Researcher: The target is a Sel1 repeat family protein from a Hyphomicrobiales bacterium: MHNLAVGASARDDGKADYALASKWYQEAASYGLADSQFNLGILSEHGLGVPTNLAEAYKWFALAAKNGDQEAAKRRELVKLEARSYRACRGRRGRQGLEG

The starting nanobody, numbered sequentially along its chain, is: QVQLQESGGGLVQAGGSLRLSCAASGNTDSILLTGWYRQAPGKEREFVASILINGRTRYADSVKGRFTISRDNAKNTVYLQMNSLKPEDTAVYYCAVLVMYGDPGYRARYYWGQGTQVTVSS

The predicted pose of the binder on its target:
């Protein structure tokens, strides 16, 4: 399943169908495949075929790291810091107060 | 394989500007995005900006409105224009590229430059 998702990305070169790839990676990731979990983190972090979602990226990188992917652990920390910096004023309530 | 060379760092007064460059060489056809990260002494490396191969950009909130990322495809070079610099922007700046290949079983891979120092004096 991971190989199919990688193949879909390659078939489109600079125009890969990342929404389709995400679908295939999600199935492979549900079986604990760390490489597919890492790739889902990448898609979510950068908004490739899915909306940018740093919390989702963190989740996938954390799962890949738990399954032994040390680069995913580094990416997990990068996106954690970015998400925390984005919410610098603390919480959802503090976030609302900054919208002016 | 991709090799990256950053340049353009230096010392600048607060309020000043610098332009960083990240020149890529090697197998550059599979680069999906180029990003800039920075690491200040005693702090974790953090995201600054990225540009996708399709031109879409993303910025950390702390630099939005002051920094601009752009790409020159003919030179395989990505730029970070940094305006209105603050002492808090002092850090080593790293460029990184994300590569995905079509080979079965391949996972996405980052390649990193060696970094360039930016120092903003008050």
């Amino acid at each position: 399943m991971h190989n199919l998702a990688v193949g879909a990305s390659a078939r489109d070169d600079g125009k890969a169908d990342y929404a389709l790839a995400s679908k295939w990676y999600q199935e492979a990731a549900s079986y604990g495949l760390a490489d597919s979990q890492f790739n889902l983190g990448i898609l979510s972090e950068h908004g490739l075929g899915v909306p940018t979602n740093l919390a989702e990226a963190y989740k996938w990188f954390a799962l890949a790291a738990k399954n032994g992917d040390q680069e995913a652990a580094k990416r997990r920390e990068l996106v954690k810091l970015e998400a925390r910096s984005y919410r610098a004023c603390r919480g959802r309530r503090g976030r609302q107060g900054l919208e002016g | 394989q991709v090799q990256l060379q950053e340049s353009g760092g230096g010392l600048v007064q607060a309020g000043g500007s610098l332009r960083l460059s990240c020149a890529a060489s090697g197998n550059t056809d599979s680069i999906l995005l180029t990003g800039w990260y920075r690491q200040a002494p005693g702090k974790e490396r953090e995201f600054v900006a990225s540009i996708l191969i399709n031109g879409r950009t993303r910025y950390a909130d702390s630099v939005k409105g002051r920094f601009t990322i752009s790409r020159d495809n003919a030179k395989n070079t990505v730029y970070l224009q940094m305006n209105s610099l603050k002492p808090e922007d002092t850090a080593v700046y790293y460029c990184a590229v994300l590569v995905m290949y079509g080979d079965p079983g391949y996972r996405a891979r980052y390649y990193w430059g060696q970094g360039t120092q930016v120092t903003v004096s008050s």

Modeller: Every structure here, and every verdict on whether binding rises or falls, is computed rather than measured.

Researcher: Does R56K/Y106D/R107K reduce the binder's affinity for the target?

Modeller: No, predicted affinity increases, and this mutant becomes the parent sequence. In the binder's CDR3, Y106 made a backbone hydrogen bond to target H2, whereas D106 makes one to target N39. K107 keeps the arginine's packing and its salt bridges to target D35 and D69. In CDR2, K56 gives up hydrogen bonds to the target backbone at H46 and G47. The pose shifts, so binder G105 loses its bond to target N3, while binder M100 settles against target Y25, N39 and L43. That packing may explain the gain, but no single swap can take the credit.

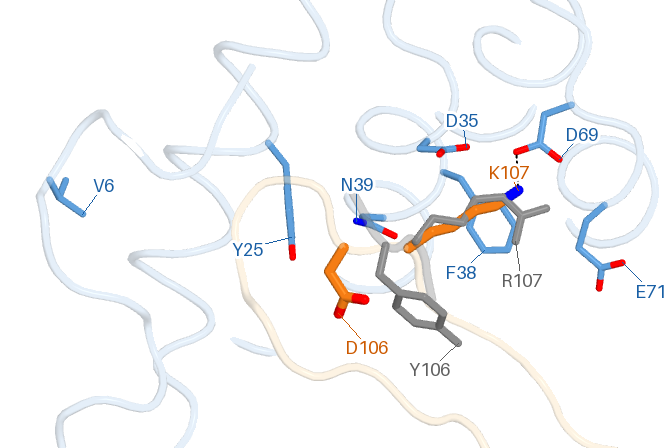
R107K and Y106D near target D35, F38, N39 and D69, with old side chains gray, new ones orange and target residues blue. Here and below, any dashes link polar atoms that lie close in one sampled model; the discussion ignores those that don't recur across predictions.

Researcher: Does L52E/K107S render the binder less effective at binding the target?

Modeller: Yes, far less effective by prediction, so the parent sequence stays. The mutant cannot be placed reliably on the target. Serine lacks the charge that paired binder K107 with target D35 and D69, and glutamate adds a charge where CDR2's L52 grazed target H46 and L48. Either could be responsible.

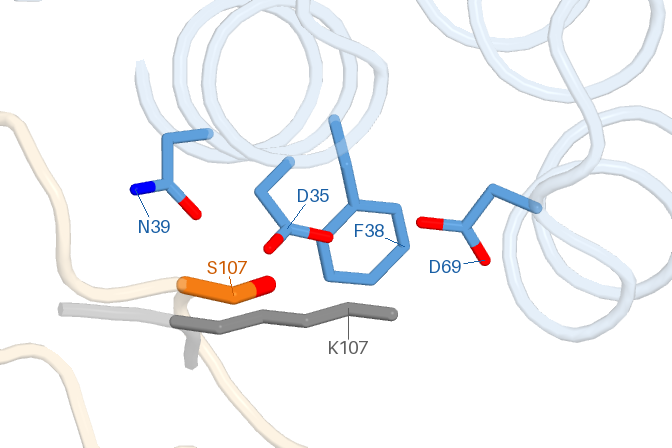
K107S with target D35, F38, N39 and D69.

Researcher: Would the D103I/P104Q/K107N mutant outcompete the parent sequence for the target?

Modeller: No, it is expected to lose badly, and no convincing complex emerges. In the parent's CDR3, D103 makes a backbone hydrogen bond to target Y25, and P104 rests on target W24. Replacing the proline may loosen the loop, while a neutral asparagine at 107 cannot form the lysine's salt bridges.

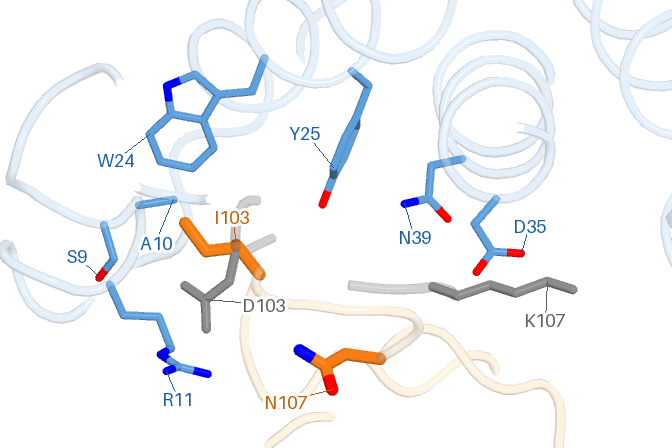
D103I and K107N laid onto the parent's pose, near target W24, Y25, D35 and N39.

Researcher: True or false: G102Q strengthens binding to the target.

Modeller: False; modelled binding gets weaker. This CDR3 glycine lies lightly against target Y18, A21, W24 and Y25, and glutamine finds no lasting contact. Along the loop, binder D103 loses its bond to target Y25, K107 its salt bridge to target D35, and A108 its packing against target I42. The loop probably needs glycine's small size or flexibility to sit properly.

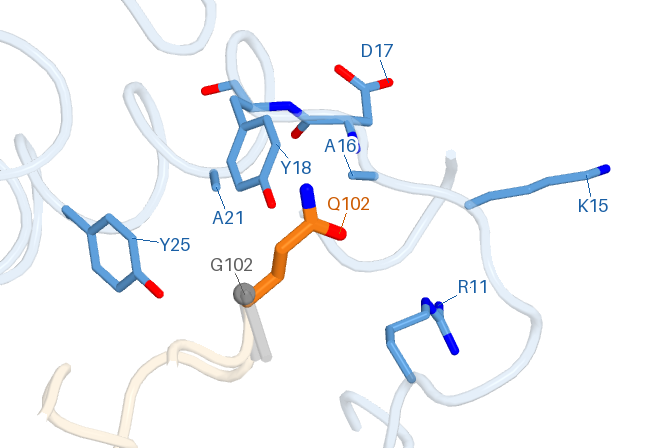
G102Q with target A16, Y18, A21 and Y25.

Researcher: Give me a call on R58L/Y59F/K107E: keep, cut, or indifferent?

Modeller: Cut; predicted binding worsens greatly, with no dependable pose. In CDR2, R58 formed salt bridges with target E45 and E82, which leucine cannot do, while Y59 had no stable contact. Glutamate at binder position 107 would face target D35 and D69, so repulsion may add to the loss.

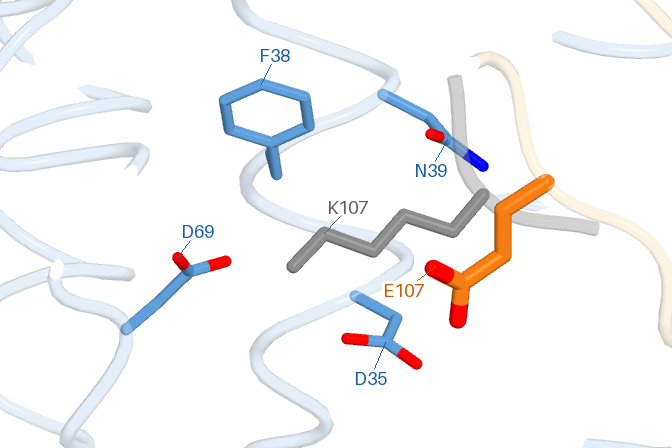
K107E laid onto the parent's pose, beside target D35, F38, N39 and D69.

Researcher: Does R58E/G102L/D106E reduce the binder's affinity?

Modeller: Yes, computed affinity falls steeply. Binder E58 replaces the arginine's salt bridges with a negative charge close to target E82, a likely penalty. In CDR3, E106 keeps the backbone bond to target N39, and L102 gains a backbone bond to target A10 and packing against target A10, A16, Y18 and A21. Yet binder K107 loses its bridge to target D35, and A108 slips off target I42. New contacts in one place can come with losses in another.

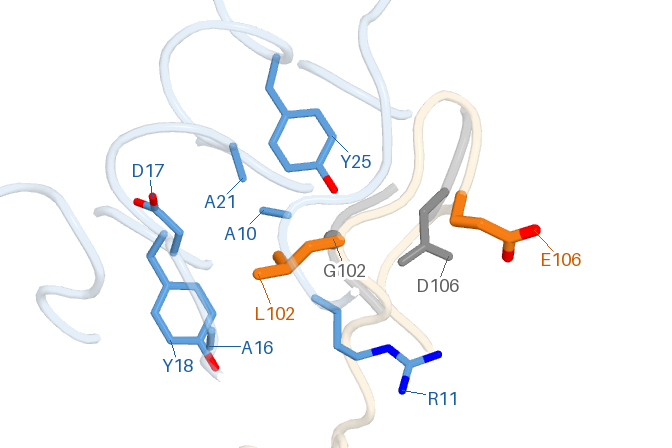
G102L and D106E with target A10, A16, Y18 and A21.

Researcher: Does L32Y/L52H/G102I make the binder less effective?

Modeller: Yes, it is predicted to be much less effective. CDR1 position 32 moves its packing from target Y18 to A10. Binder H52 and I102 now both lean on target Y18, the histidine also hydrogen bonding to it, and binder K56 gains a bond to the backbone of target G47. But the salt bridge to target D35 and binder A108's contact with target I42 vanish again, which suggests that replacing the glycine contributes.

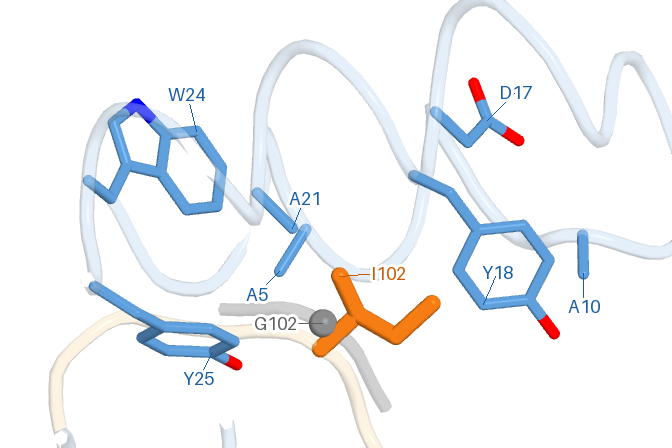
G102I with target Y18, A21, W24 and Y25.

Researcher: Would L33T/M100S/D106T outcompete the parent sequence?

Modeller: No, the predictions suggest it would lose. In CDR1, T33 still lies against target H46, as leucine did. In CDR3, M100 made a backbone bond to target Y18 and nestled among target Y18, Y25, N39 and L43, whereas serine holds none of them steadily. Binder T106 only brushes target N39, losing the backbone bond, and other loop contacts with target Y25, D35 and F38 go too. Serine is probably too short and polar for the methionine's largely hydrophobic site.

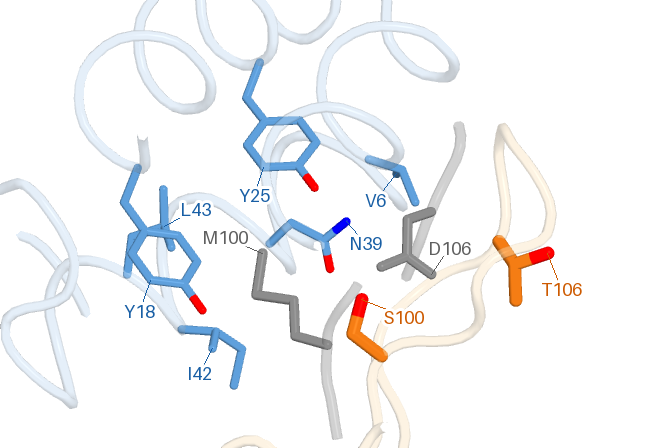
M100S and D106T with target Y18, Y25, N39 and L43.

Researcher: True or false: L33M/Y110S strengthens binding.

Modeller: False; predicted binding gets far weaker, and the mutant has no trustworthy placement. CDR3's Y110 laid its ring against target I42 and R75 and hydrogen bonded to target H46 and R75. Serine has a hydroxyl but neither the ring nor the reach. Methionine at binder position 33 might also disturb the contact with target H46.

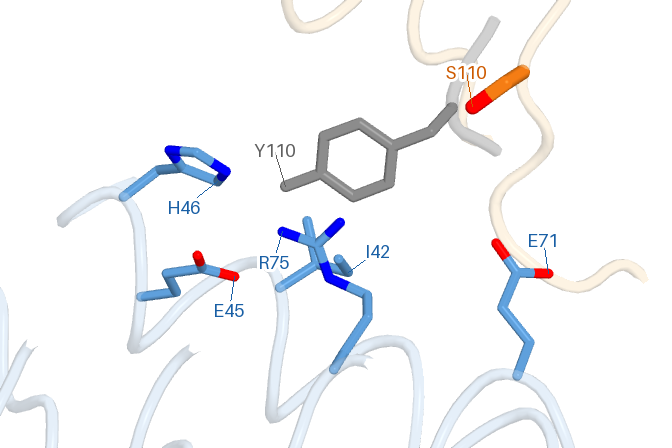
Y110S with target I42, H46 and R75.

Researcher: Give me a call on Y101K/K107R: keep, cut, or indifferent?

Modeller: Keep; modelled binding improves, making this the new parent sequence. Binder position 101 stays peripheral, skimming target R11 and A16 as tyrosine and target A10 and A16 as lysine. The restored R107 has the same partners as the lysine, packing against target D35 and F38 and pairing with target D35 and D69. These contacts do not explain the gain.

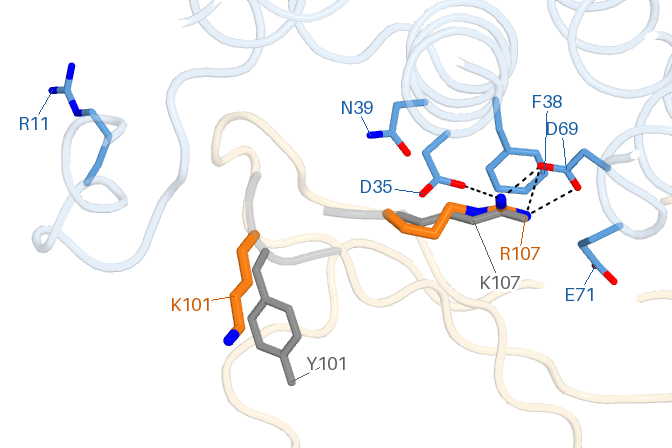
K107R and Y101K with target R11, D35, F38 and D69.

Researcher: Does L32E reduce the binder's affinity?

Modeller: No, predicted affinity increases, and the swap joins the parent sequence. In CDR1, glutamate preserves leucine's packing against target Y18 and adds a hydrogen bond to it. A tyrosine offers both a ring and a hydroxyl, so a side chain with a nonpolar stem and a polar tip plausibly suits it. Farther away, binder R107 gains a salt bridge to target E71, which may also help.

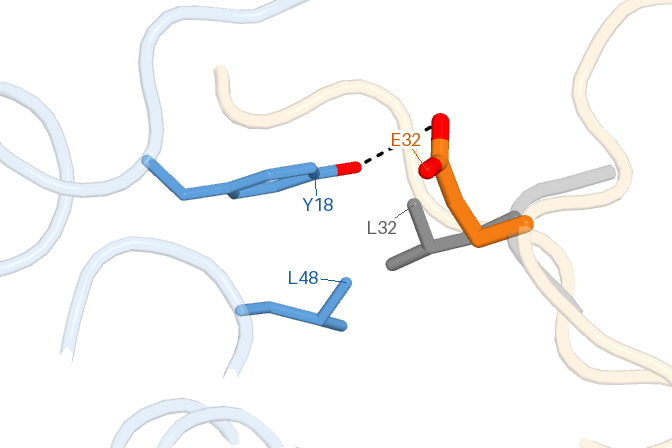
L32E with target Y18 and L48.

Researcher: Does L52Y/G102Q/R107P render the binder less effective?

Modeller: Yes, far less effective in the predictions. Binder Y52 trades leucine's contact with target L48 for packing and a hydrogen bond at target H46, and Q102 again finds no steady partner. Binder P107 still touches target D35 but loses target F38 and the salt bridges to D35, D69 and E71, probably a major cost. Binder contacts with target T52, E45 and Y86 are lost as well.

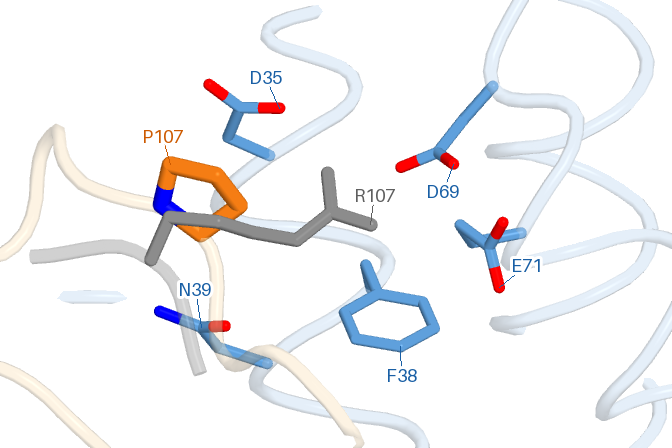
R107P with target D35, F38, D69 and E71.

Researcher: Would Y110M outcompete the parent sequence?

Modeller: No, it is expected to lose by a wide margin. Methionine only grazes target E71 and R75, giving up the tyrosine's packing against target I42 and R75 and its hydrogen bonds to target H46 and R75. Binder R107 also loses its bridge to target E71. This lone swap isolates the tyrosine's importance, and suggests that hydrophobic bulk cannot stand in for a ring bearing a hydroxyl.

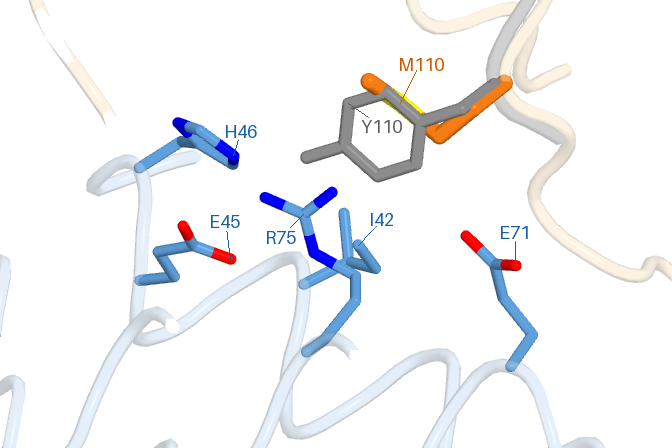
Y110M with target I42, H46, E71 and R75.

Researcher: True or false: E32P/M100R/P104K strengthens binding.

Modeller: False; computed binding gets much weaker. Binder P32 loses the hydrogen bond to target Y18 and hardly meets it. Binder R100 leaves the methionine's site for target S9, perhaps because its charge suits that site poorly, and K104 lets go of target W24. Hydrogen bonds from binder K56, D103 and D106 disappear too.

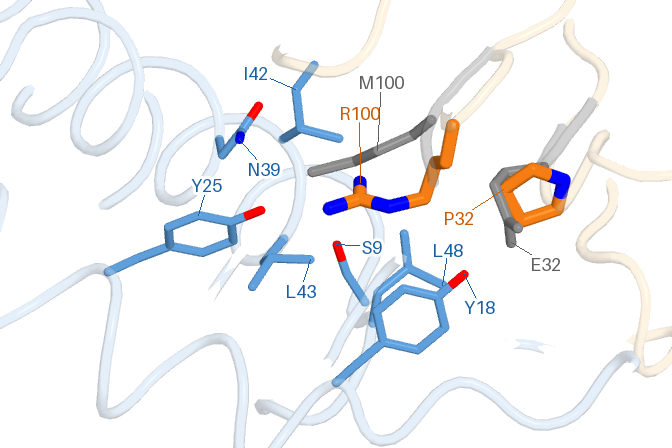
M100R and E32P with target S9, Y18, Y25 and L43.

Researcher: Give me a call on K56R/R58Y/D106Y: keep, cut, or indifferent?

Modeller: Cut; predicted binding worsens sharply. Binder R56 exchanges the lysine's hydrogen bond to target T52 for the backbone of target H46 and G47, and Y106 keeps the backbone bond to target N39. Binder Y58 merely skims target H46 and T52, forfeiting the salt bridges to target E45 and E82, which seems the likeliest cause. Packing also rearranges, with binder M100 gaining target I42 but losing target Y25.

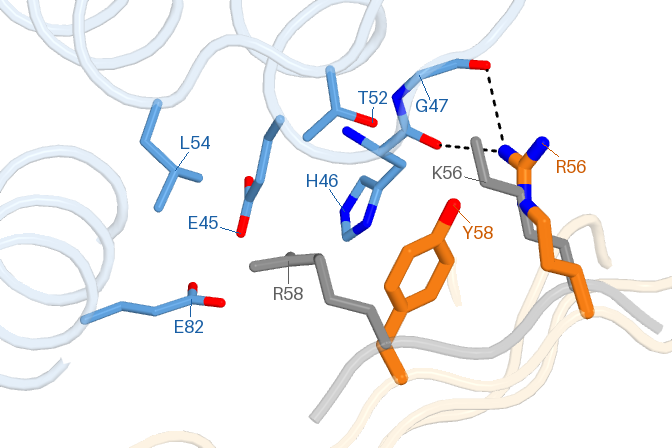
R58Y and K56R with target E45, H46, G47, T52 and E82.

Researcher: Does R58K/A108Q reduce the binder's affinity?

Modeller: Yes, predicted affinity drops greatly, leaving no credible pose. Lysine keeps the charge at binder position 58 but may not span target E45 and E82 as arginine's broad tip does. CDR3's A108 sat against target F38 and I42 with a backbone bond to target N39, where glutamine may not fit. The two effects cannot be separated.

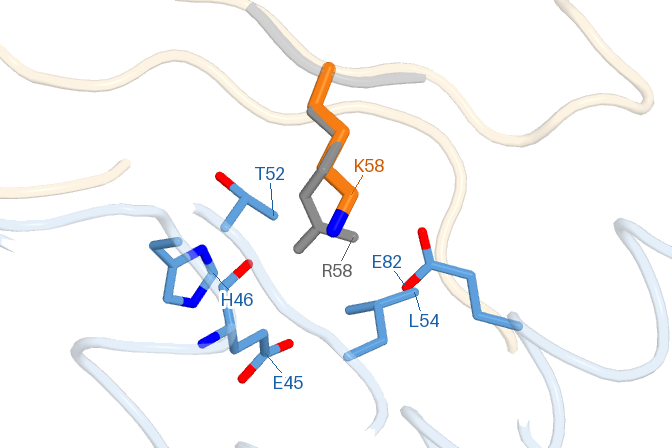
R58K laid onto the parent's pose, near target E45, H46 and E82.

Researcher: Which design comes out best overall?

Modeller: The one carrying L32E/R56K/Y101K/Y106D, with position 107 back to arginine. It is predicted to bind far better than the starting nanobody, with a confidently modelled interface: QVQLQESGGGLVQAGGSLRLSCAASGNTDSIELTGWYRQAPGKEREFVASILINGKTRYADSVKGRFTISRDNAKNTVYLQMNSLKPEDTAVYYCAVLVMKGDPGDRARYYWGQGTQVTVSS

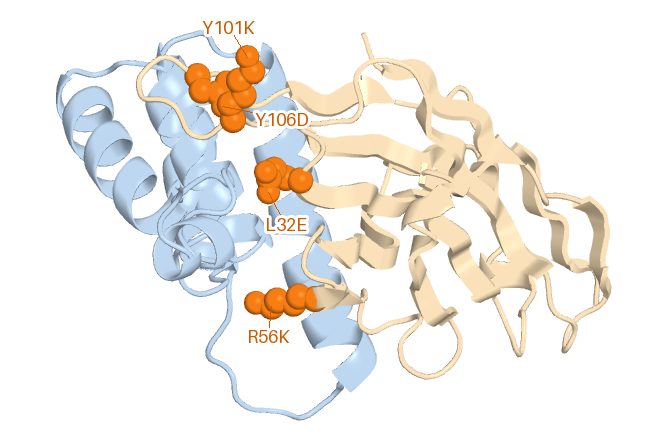
The whole final complex, with the target pale blue, the binder pale orange and side chains that differ from the start as orange spheres.

Researcher: What does this target want from a binder?

Modeller: The predictions favor positive charge at its acidic patches, with binder R107 facing target D35, D69 and E71, and binder R58 facing target E45 and E82. They favor a tyrosine at 110 for target I42, H46 and R75, a glutamate at 32 for target Y18, and a hydrophobic methionine at 100 among target Y18, Y25 and L43. Glycine at 102, and probably alanine at 108, seem to let CDR3 lie close. Binder framework residues Y37, R45, F47 and D61 meet the target's helical stretch from R75 to C89, though no swap tests them.

They disfavor removing or reversing the charge at binder positions 58 and 107, adding bulk at 102, putting a small polar or charged residue at 100, and replacing the tyrosine at 110. The evidence is cleanest at 32, 102 and 110, where single swaps isolate the effect; the rest is inferred from mutants that combine several.